Interviewer: The target is the cyclin-dependent kinases regulatory subunit from Dikarya: MSFRGRQLTDSERVRVFEFQDSIHYSPRYSDDEYEYRHVMLPKAMLKVIPSDYFNSETGTLRILTEDEWRGLGITQSLGWEHYEIHAPEPHILLFKRPVNFGQ

The starting design is a 76-residue minibinder: QEPVEEFEHDGNIYRVYPNPDADPSHPHYLVELNDGSFRKATIIEPKRSSGSIRRVLLIFDENGKITPIAIGRRLR

The two are predicted to dock like this:
């Protein structure tokens, strides 16, 4: 296992990318330290995501590396960190980045 | 029925109610908008950010558009 995380196989990627156009992205909002964005995966997509992307204890997605969430088909600019799990709606991924990113 | 919470943001009033169809895989609330219509909603309470935003209302429209509204901030 590298620190880049677990890469999808070619067959897994094909199944996951069928949902790419159904991924929903919130507008950004910010405070004085961070910008925030939320990404909502279709619930059916969770059924084709490999089990080792989930925390087996909670059954929710675990915190993903950048390579891992980009590999799921999430498309967004640089600097975003998947920083927290929203357990009531585990298909919603919480992202943040510094408010002055790229300055 | 009375809302569980009510917010004002940019001159709009949002009234939040329990979602009677809620389960672990669905948004837990309905929000009533000024025109009397309802949308599915959830409330996010980030715990792993040092920023000031502490509660966010996410509103979902019928087309899947997500509207975030900051509804709670840490004061100095």
């Amino acid at each position: 296992m590298s620190f880049r995380g677990r890469q999808l196989t070619d067959s897994e990627r094909v199944r996951v990318f069928e949902f790419q156009d159904s991924i929903h992205y919130s507008p950004r909002y910010s405070d004085d330290e961070y910008e925030y964005r939320h990404v909502m995966l279709p619930k059916a997509m969770l059924k084709v995501i490999p089990s080792d992307y989930f925390n087996s204890e909670t059954g929710t997605l675990r915190i993903l590396t950048e390579d891992e969430w980009r590999g799921l088909g999430i498309t967004q600019s640089l600097g975003w960190e998947h920083y927290e799990i929203h357990a009531p709606e585990p298909h919603i991924l919480l992202f943040k980045r510094p408010v002055n990113f790229g300055q | 029925q009375e809302p569980v919470e009510e917010f004002e943001h940019d001159g709009n009033i949002y009234r939040v109610y329990p979602n009677p169809d809620a389960d672990p895989s669905h948004p837990h609330y309905l929000v009533e908008l000024n025109d009397g219509s309802f949308r599915k909603a959830t409330i996010i309470e980030p715990k792993r950010s040092s920023g000031s935003i502490r509660r966010v209302l996410l509103i979902f429209d019928e087309n899947g558009k997500i509207t975030p509204i900051a509804i709670g901030r840490r004061l100095r």

Where do they meet?

Designer: The binder's strands cover a patch of the target's sheet that includes H38, M40, I92 and L94. A binder loop spanning K47 to I53 reaches the target's Y36 and its acidic D31, E33 and E84. All structures and changes in binding described here are computed predictions, not measurements.

Interviewer: What does S50N do in that binder loop?

Designer: The mutant is expected to be a much weaker binder. S50 hydrogen-bonds to the target's E33, and with asparagine the binder has no reliable placement. The longer amide may not fit where the small hydroxyl does.

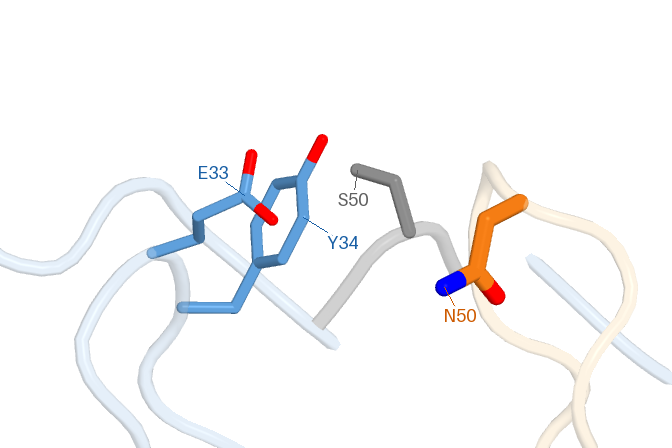
S50N is overlaid on the parent's pose, with the old side chain gray, the new one orange, and target residues E33 and Y34 blue. Throughout, dashed lines are the polar contacts of just the one model drawn; only those that persist from model to model count as bonds in the text.

Interviewer: And K47R/I66L?

Designer: The pair is predicted to be damaging. In the parent, K47 makes a backbone hydrogen bond with the target's E84, while I66, on strand 6, rests against the target's H24 and S26. The mutant's position is uncertain, and neither substitution can be singled out.

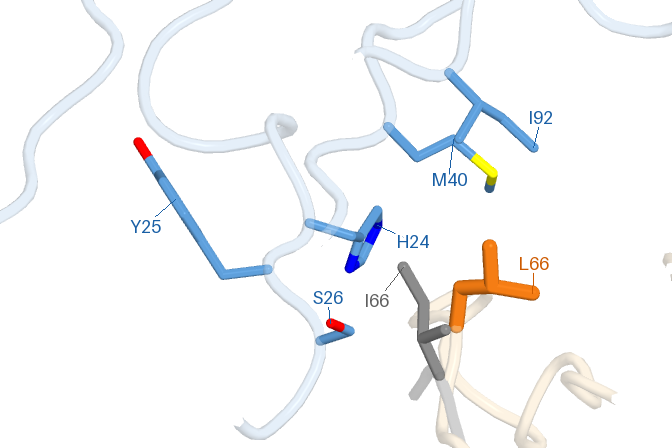
I66L is overlaid on the parent's pose near target residues H24, S26 and M40.

Interviewer: What about R48K/S50N?

Designer: The modelled interface deteriorates sharply. R48 has backbone hydrogen bonds with the target's E84 and K96, but the mutant finds no dependable arrangement. S50N alone does similar harm, so this says little about lysine.

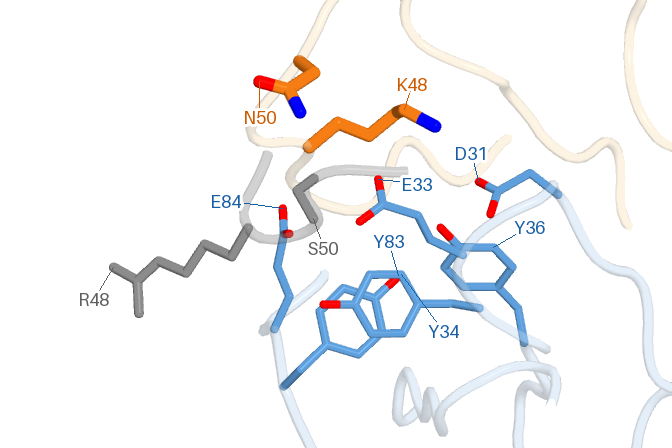
R48K/S50N is overlaid on the parent's pose near target residues E33, Y36 and E84.

Interviewer: How does A70V fare, on binder strand 6?

Designer: It is predicted to be advantageous, and this mutant becomes the parent. Alanine makes no lasting contact, whereas valine reaches the target's Y29, probably covering more of the ring with its extra methyl groups. The gain comes despite binder P46 losing contact with the target's Y83.

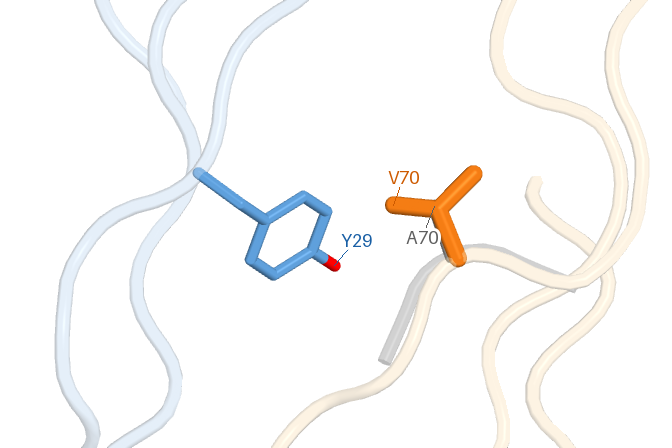
A70V is shown beside target residue Y29.

Interviewer: What happens with K47I?

Designer: A weaker binder is expected. The backbone bond to the target's E84 survives, but binder H28 loses its contacts with the target's P88 and E89. Removing a positive charge near a glutamate may also cost something.

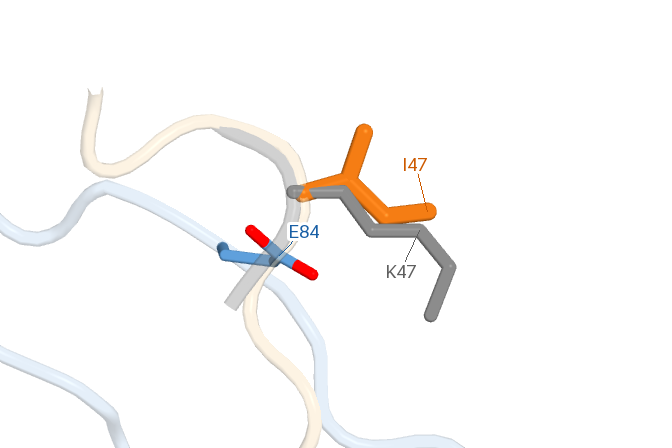
K47I is shown beside target residue E84.

Interviewer: And I53Y, further along the loop?

Designer: It is predicted to be severely damaging. I53 nestles among the target's Y29, S30, D31 and Y36, with a backbone bond to D31. Tyrosine leaves the binder without a convincing placement, perhaps because its ring is too bulky for that space.

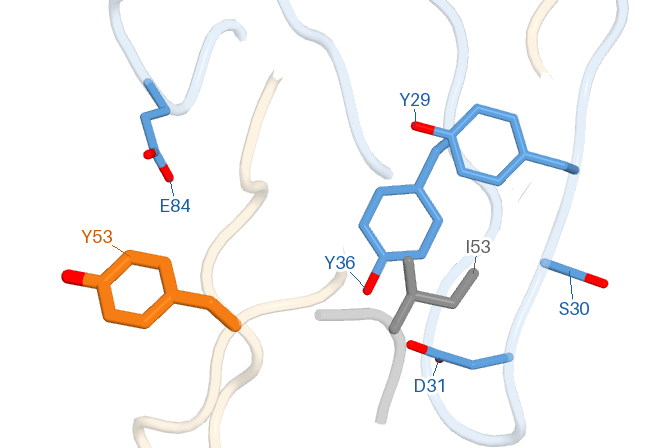
I53Y is overlaid on the parent's pose among target residues Y29, S30, D31 and Y36.

Interviewer: What about I53L?

Designer: The modelled interface deteriorates. Leucine keeps the bond to the target's D31 and the contact with Y36, but stops packing against Y29, S30 and D31. Binder K47 and R48 also lose their backbone bonds to the target's E84. Leucine and isoleucine are the same size, so where the side chain branches seems to matter.

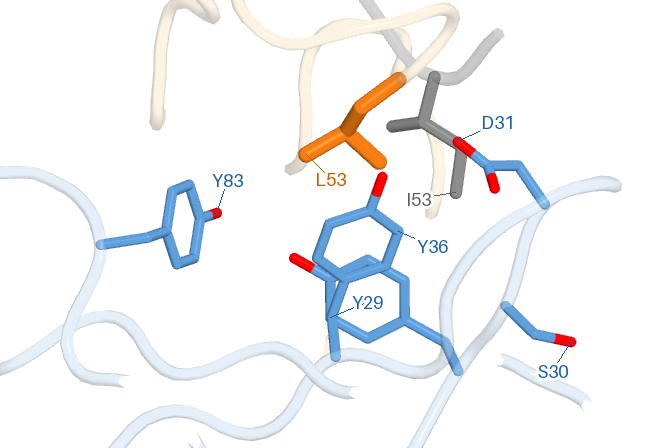
I53L is shown among target residues Y29, S30, D31 and Y36.

Interviewer: How does S50G/I66K compare with the parent?

Designer: It is expected to be a far weaker binder, and its position is unresolved. Glycine removes the hydroxyl available to the target's E33, while lysine puts a charge where I66 lies against the target's S26. Either could be responsible.

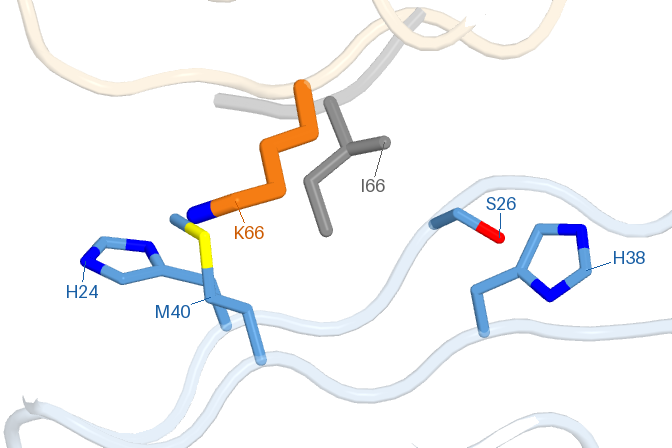
I66K is overlaid on the parent's pose near target residues H24, S26 and M40.

Interviewer: And P24E/R48K?

Designer: The modelled interface improves, and both substitutions carry forward. Binder loop position 24 only grazes the target's P88 and P90, and as glutamate brushes E89 too. K48 keeps arginine's packing and backbone bond with the target's E84 but loses the bond to K96. These contacts don't explain the gain, and neither substitution is isolated.

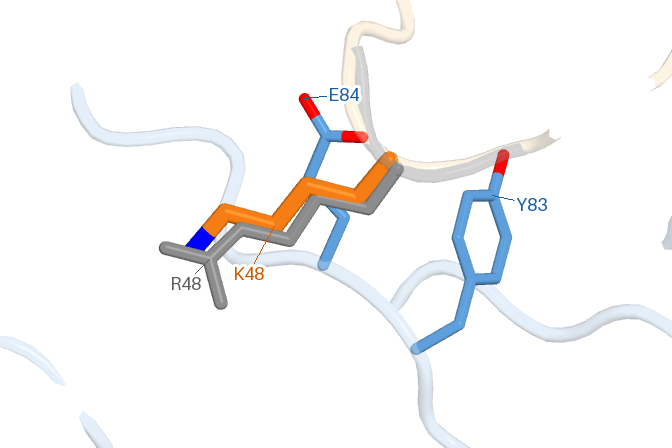
R48K is shown beside target residues Y83 and E84.

Interviewer: What does S49R/N63D do?

Designer: It is predicted to be damaging. S49 hydrogen-bonds to the target's Y36 and sits against Y36 and Y83. Arginine holds no stable contact, and binder S50 loses its bond to the target's E33. Position 63 only skims the target's H24 either way, making arginine the likelier cause, though that is unproven.

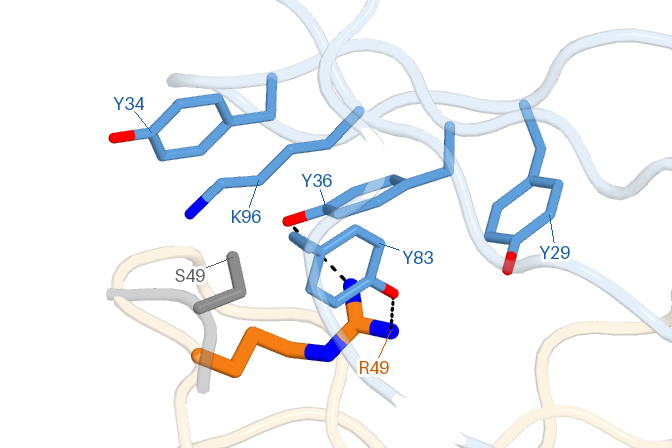
S49R is shown near target residues Y36 and Y83.

Interviewer: What about I53S?

Designer: A much weaker binder is expected, with no trustworthy placement. Serine is probably too small and polar to replace isoleucine against the target's Y29 and Y36.

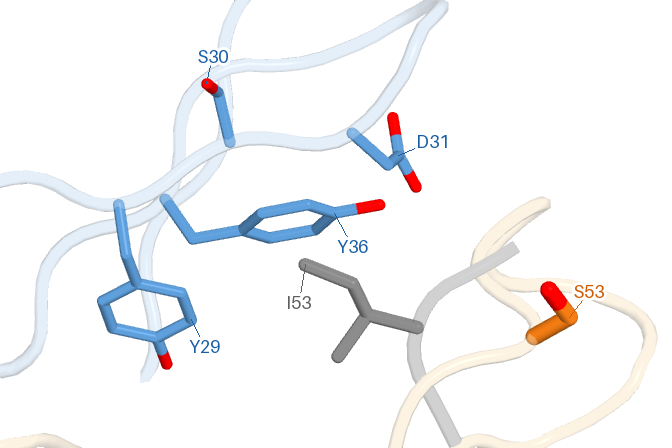
I53S is overlaid on the parent's pose among target residues Y29, S30, D31 and Y36.

Interviewer: And K48I?

Designer: The modelled interface deteriorates. Isoleucine retains the packing and backbone bond with the target's E84, yet binder S50 lets go of the target's E33. A branched residue may shift the loop, and the lost positive charge may matter on this acidic surface.

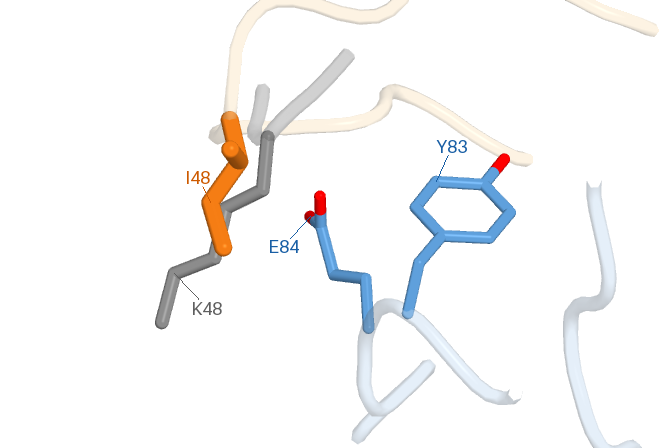
K48I is shown beside target residues Y83 and E84.

Interviewer: How does K47T/I66V fare?

Designer: This mutant is expected to be a weaker binder. Threonine keeps the backbone bond to the target's E84 and adds another hydrogen bond to it. Valine stays on the target's S26 and trades H24 for M40, while binder P46 regains the target's Y83. The contacts offer no clear explanation, although lysine's charge is again missing.

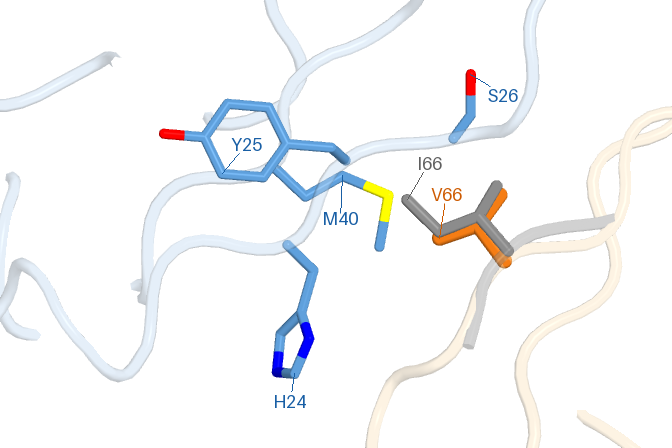
I66V is shown near target residues H24, S26 and M40.

Interviewer: What happens with I43E/F60D?

Designer: The pair is predicted to be highly damaging, and the binder cannot be placed reliably. I43, on strand 4, hardly reaches the target's H86, but F60, on strand 5, covers the target's M40 and I92. Burying aspartate against those nonpolar residues is a plausible cause, though I43E may contribute.

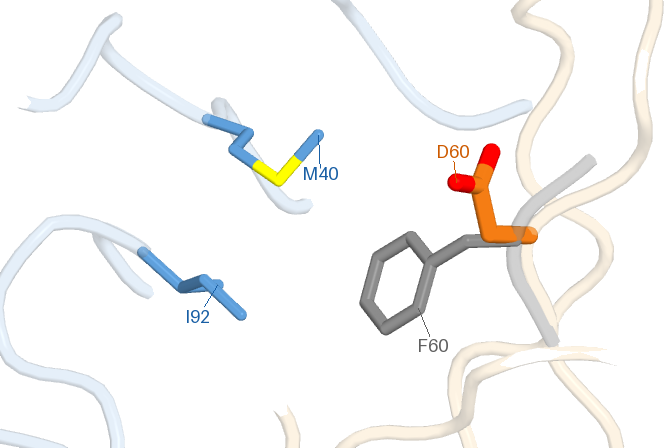
F60D is overlaid on the parent's pose beside target residues M40 and I92.

Interviewer: And I66L alone?

Designer: It is expected to be a stronger binder and becomes the parent. Leucine keeps the target's H24 and S26 and adds M40, so its shape apparently spans this patch better. Binder I44, L58 and P68 also gain packing against the target's H38, I92 and S26, respectively. That casts suspicion on K47R in the earlier pair, although the parent has changed since.

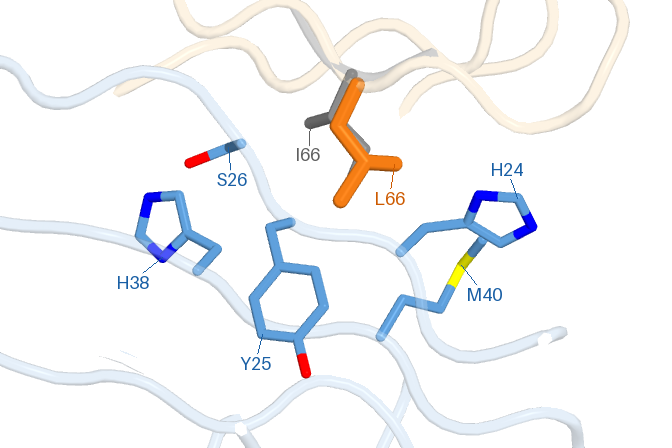
I66L is shown near target residues H24, S26 and M40.

Interviewer: What about P27L/F60M?

Designer: The pair is predicted to be advantageous, and both are kept. Loop residue P27 scarcely meets the target's E89, whereas leucine lies against it. Methionine keeps phenylalanine's contact with the target's M40 but gives up I92. Binder H26 gains packing with the target's K43 and a backbone bond to H91, and binder H28 settles against the target's E89. Replacing proline may let that loop sit closer, but the credit cannot be divided.

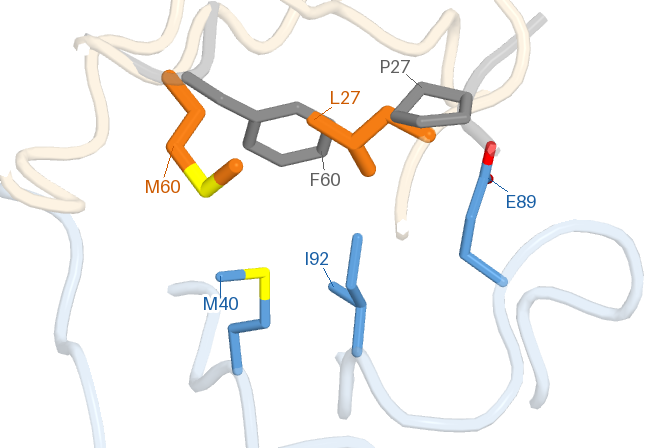
P27L/F60M is shown with target residues M40, E89 and I92.

Interviewer: Which design is best overall?

Designer: The one carrying P24E/P27L/R48K/F60M/I66L/A70V, which has a confidently modelled interface and is expected to be a far stronger binder than the start: QEPVEEFEHDGNIYRVYPNPDADESHLHYLVELNDGSFRKATIIEPKKSSGSIRRVLLIMDENGKLTPIVIGRRLR

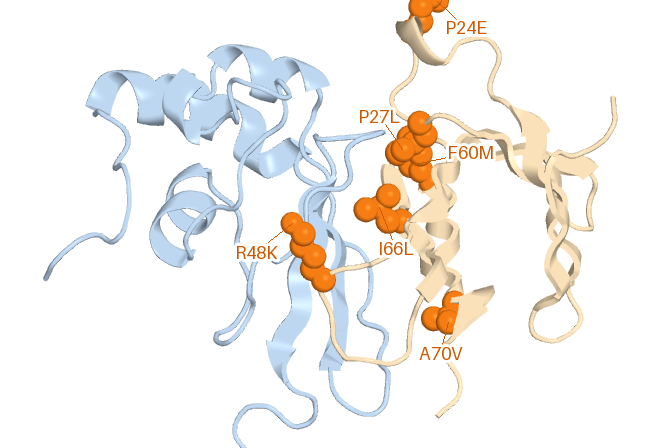
The whole final complex shows the target in pale blue, the binder in pale orange, and side chains that differ from the start as orange spheres.

Interviewer: What does this target want from a binder?

Designer: The predictions favor well-fitted nonpolar side chains along the binder's strands. I44 and L58 cover the target's H38, L94 and I92, M60 meets its M40, L66 spans its H24, S26 and M40, and V56, P68 and V70 gather around its Y29.

In the binder's central loop, they favor isoleucine at 53, small hydroxyls at 49 and 50 for the target's Y36 and E33, and lysines at 47 and 48, where backbone bonds hold the target's E84. Binder H26, L27, H28 and T42 add packing and hydrogen bonds around the target's H86 to H91 loop.

They disfavor resizing or rebranching binder residue 53, replacing S50, and putting isoleucine at 47 or 48. Arginine at 49 and charges at 60 or 66 also look best avoided, though that evidence comes only from paired substitutions.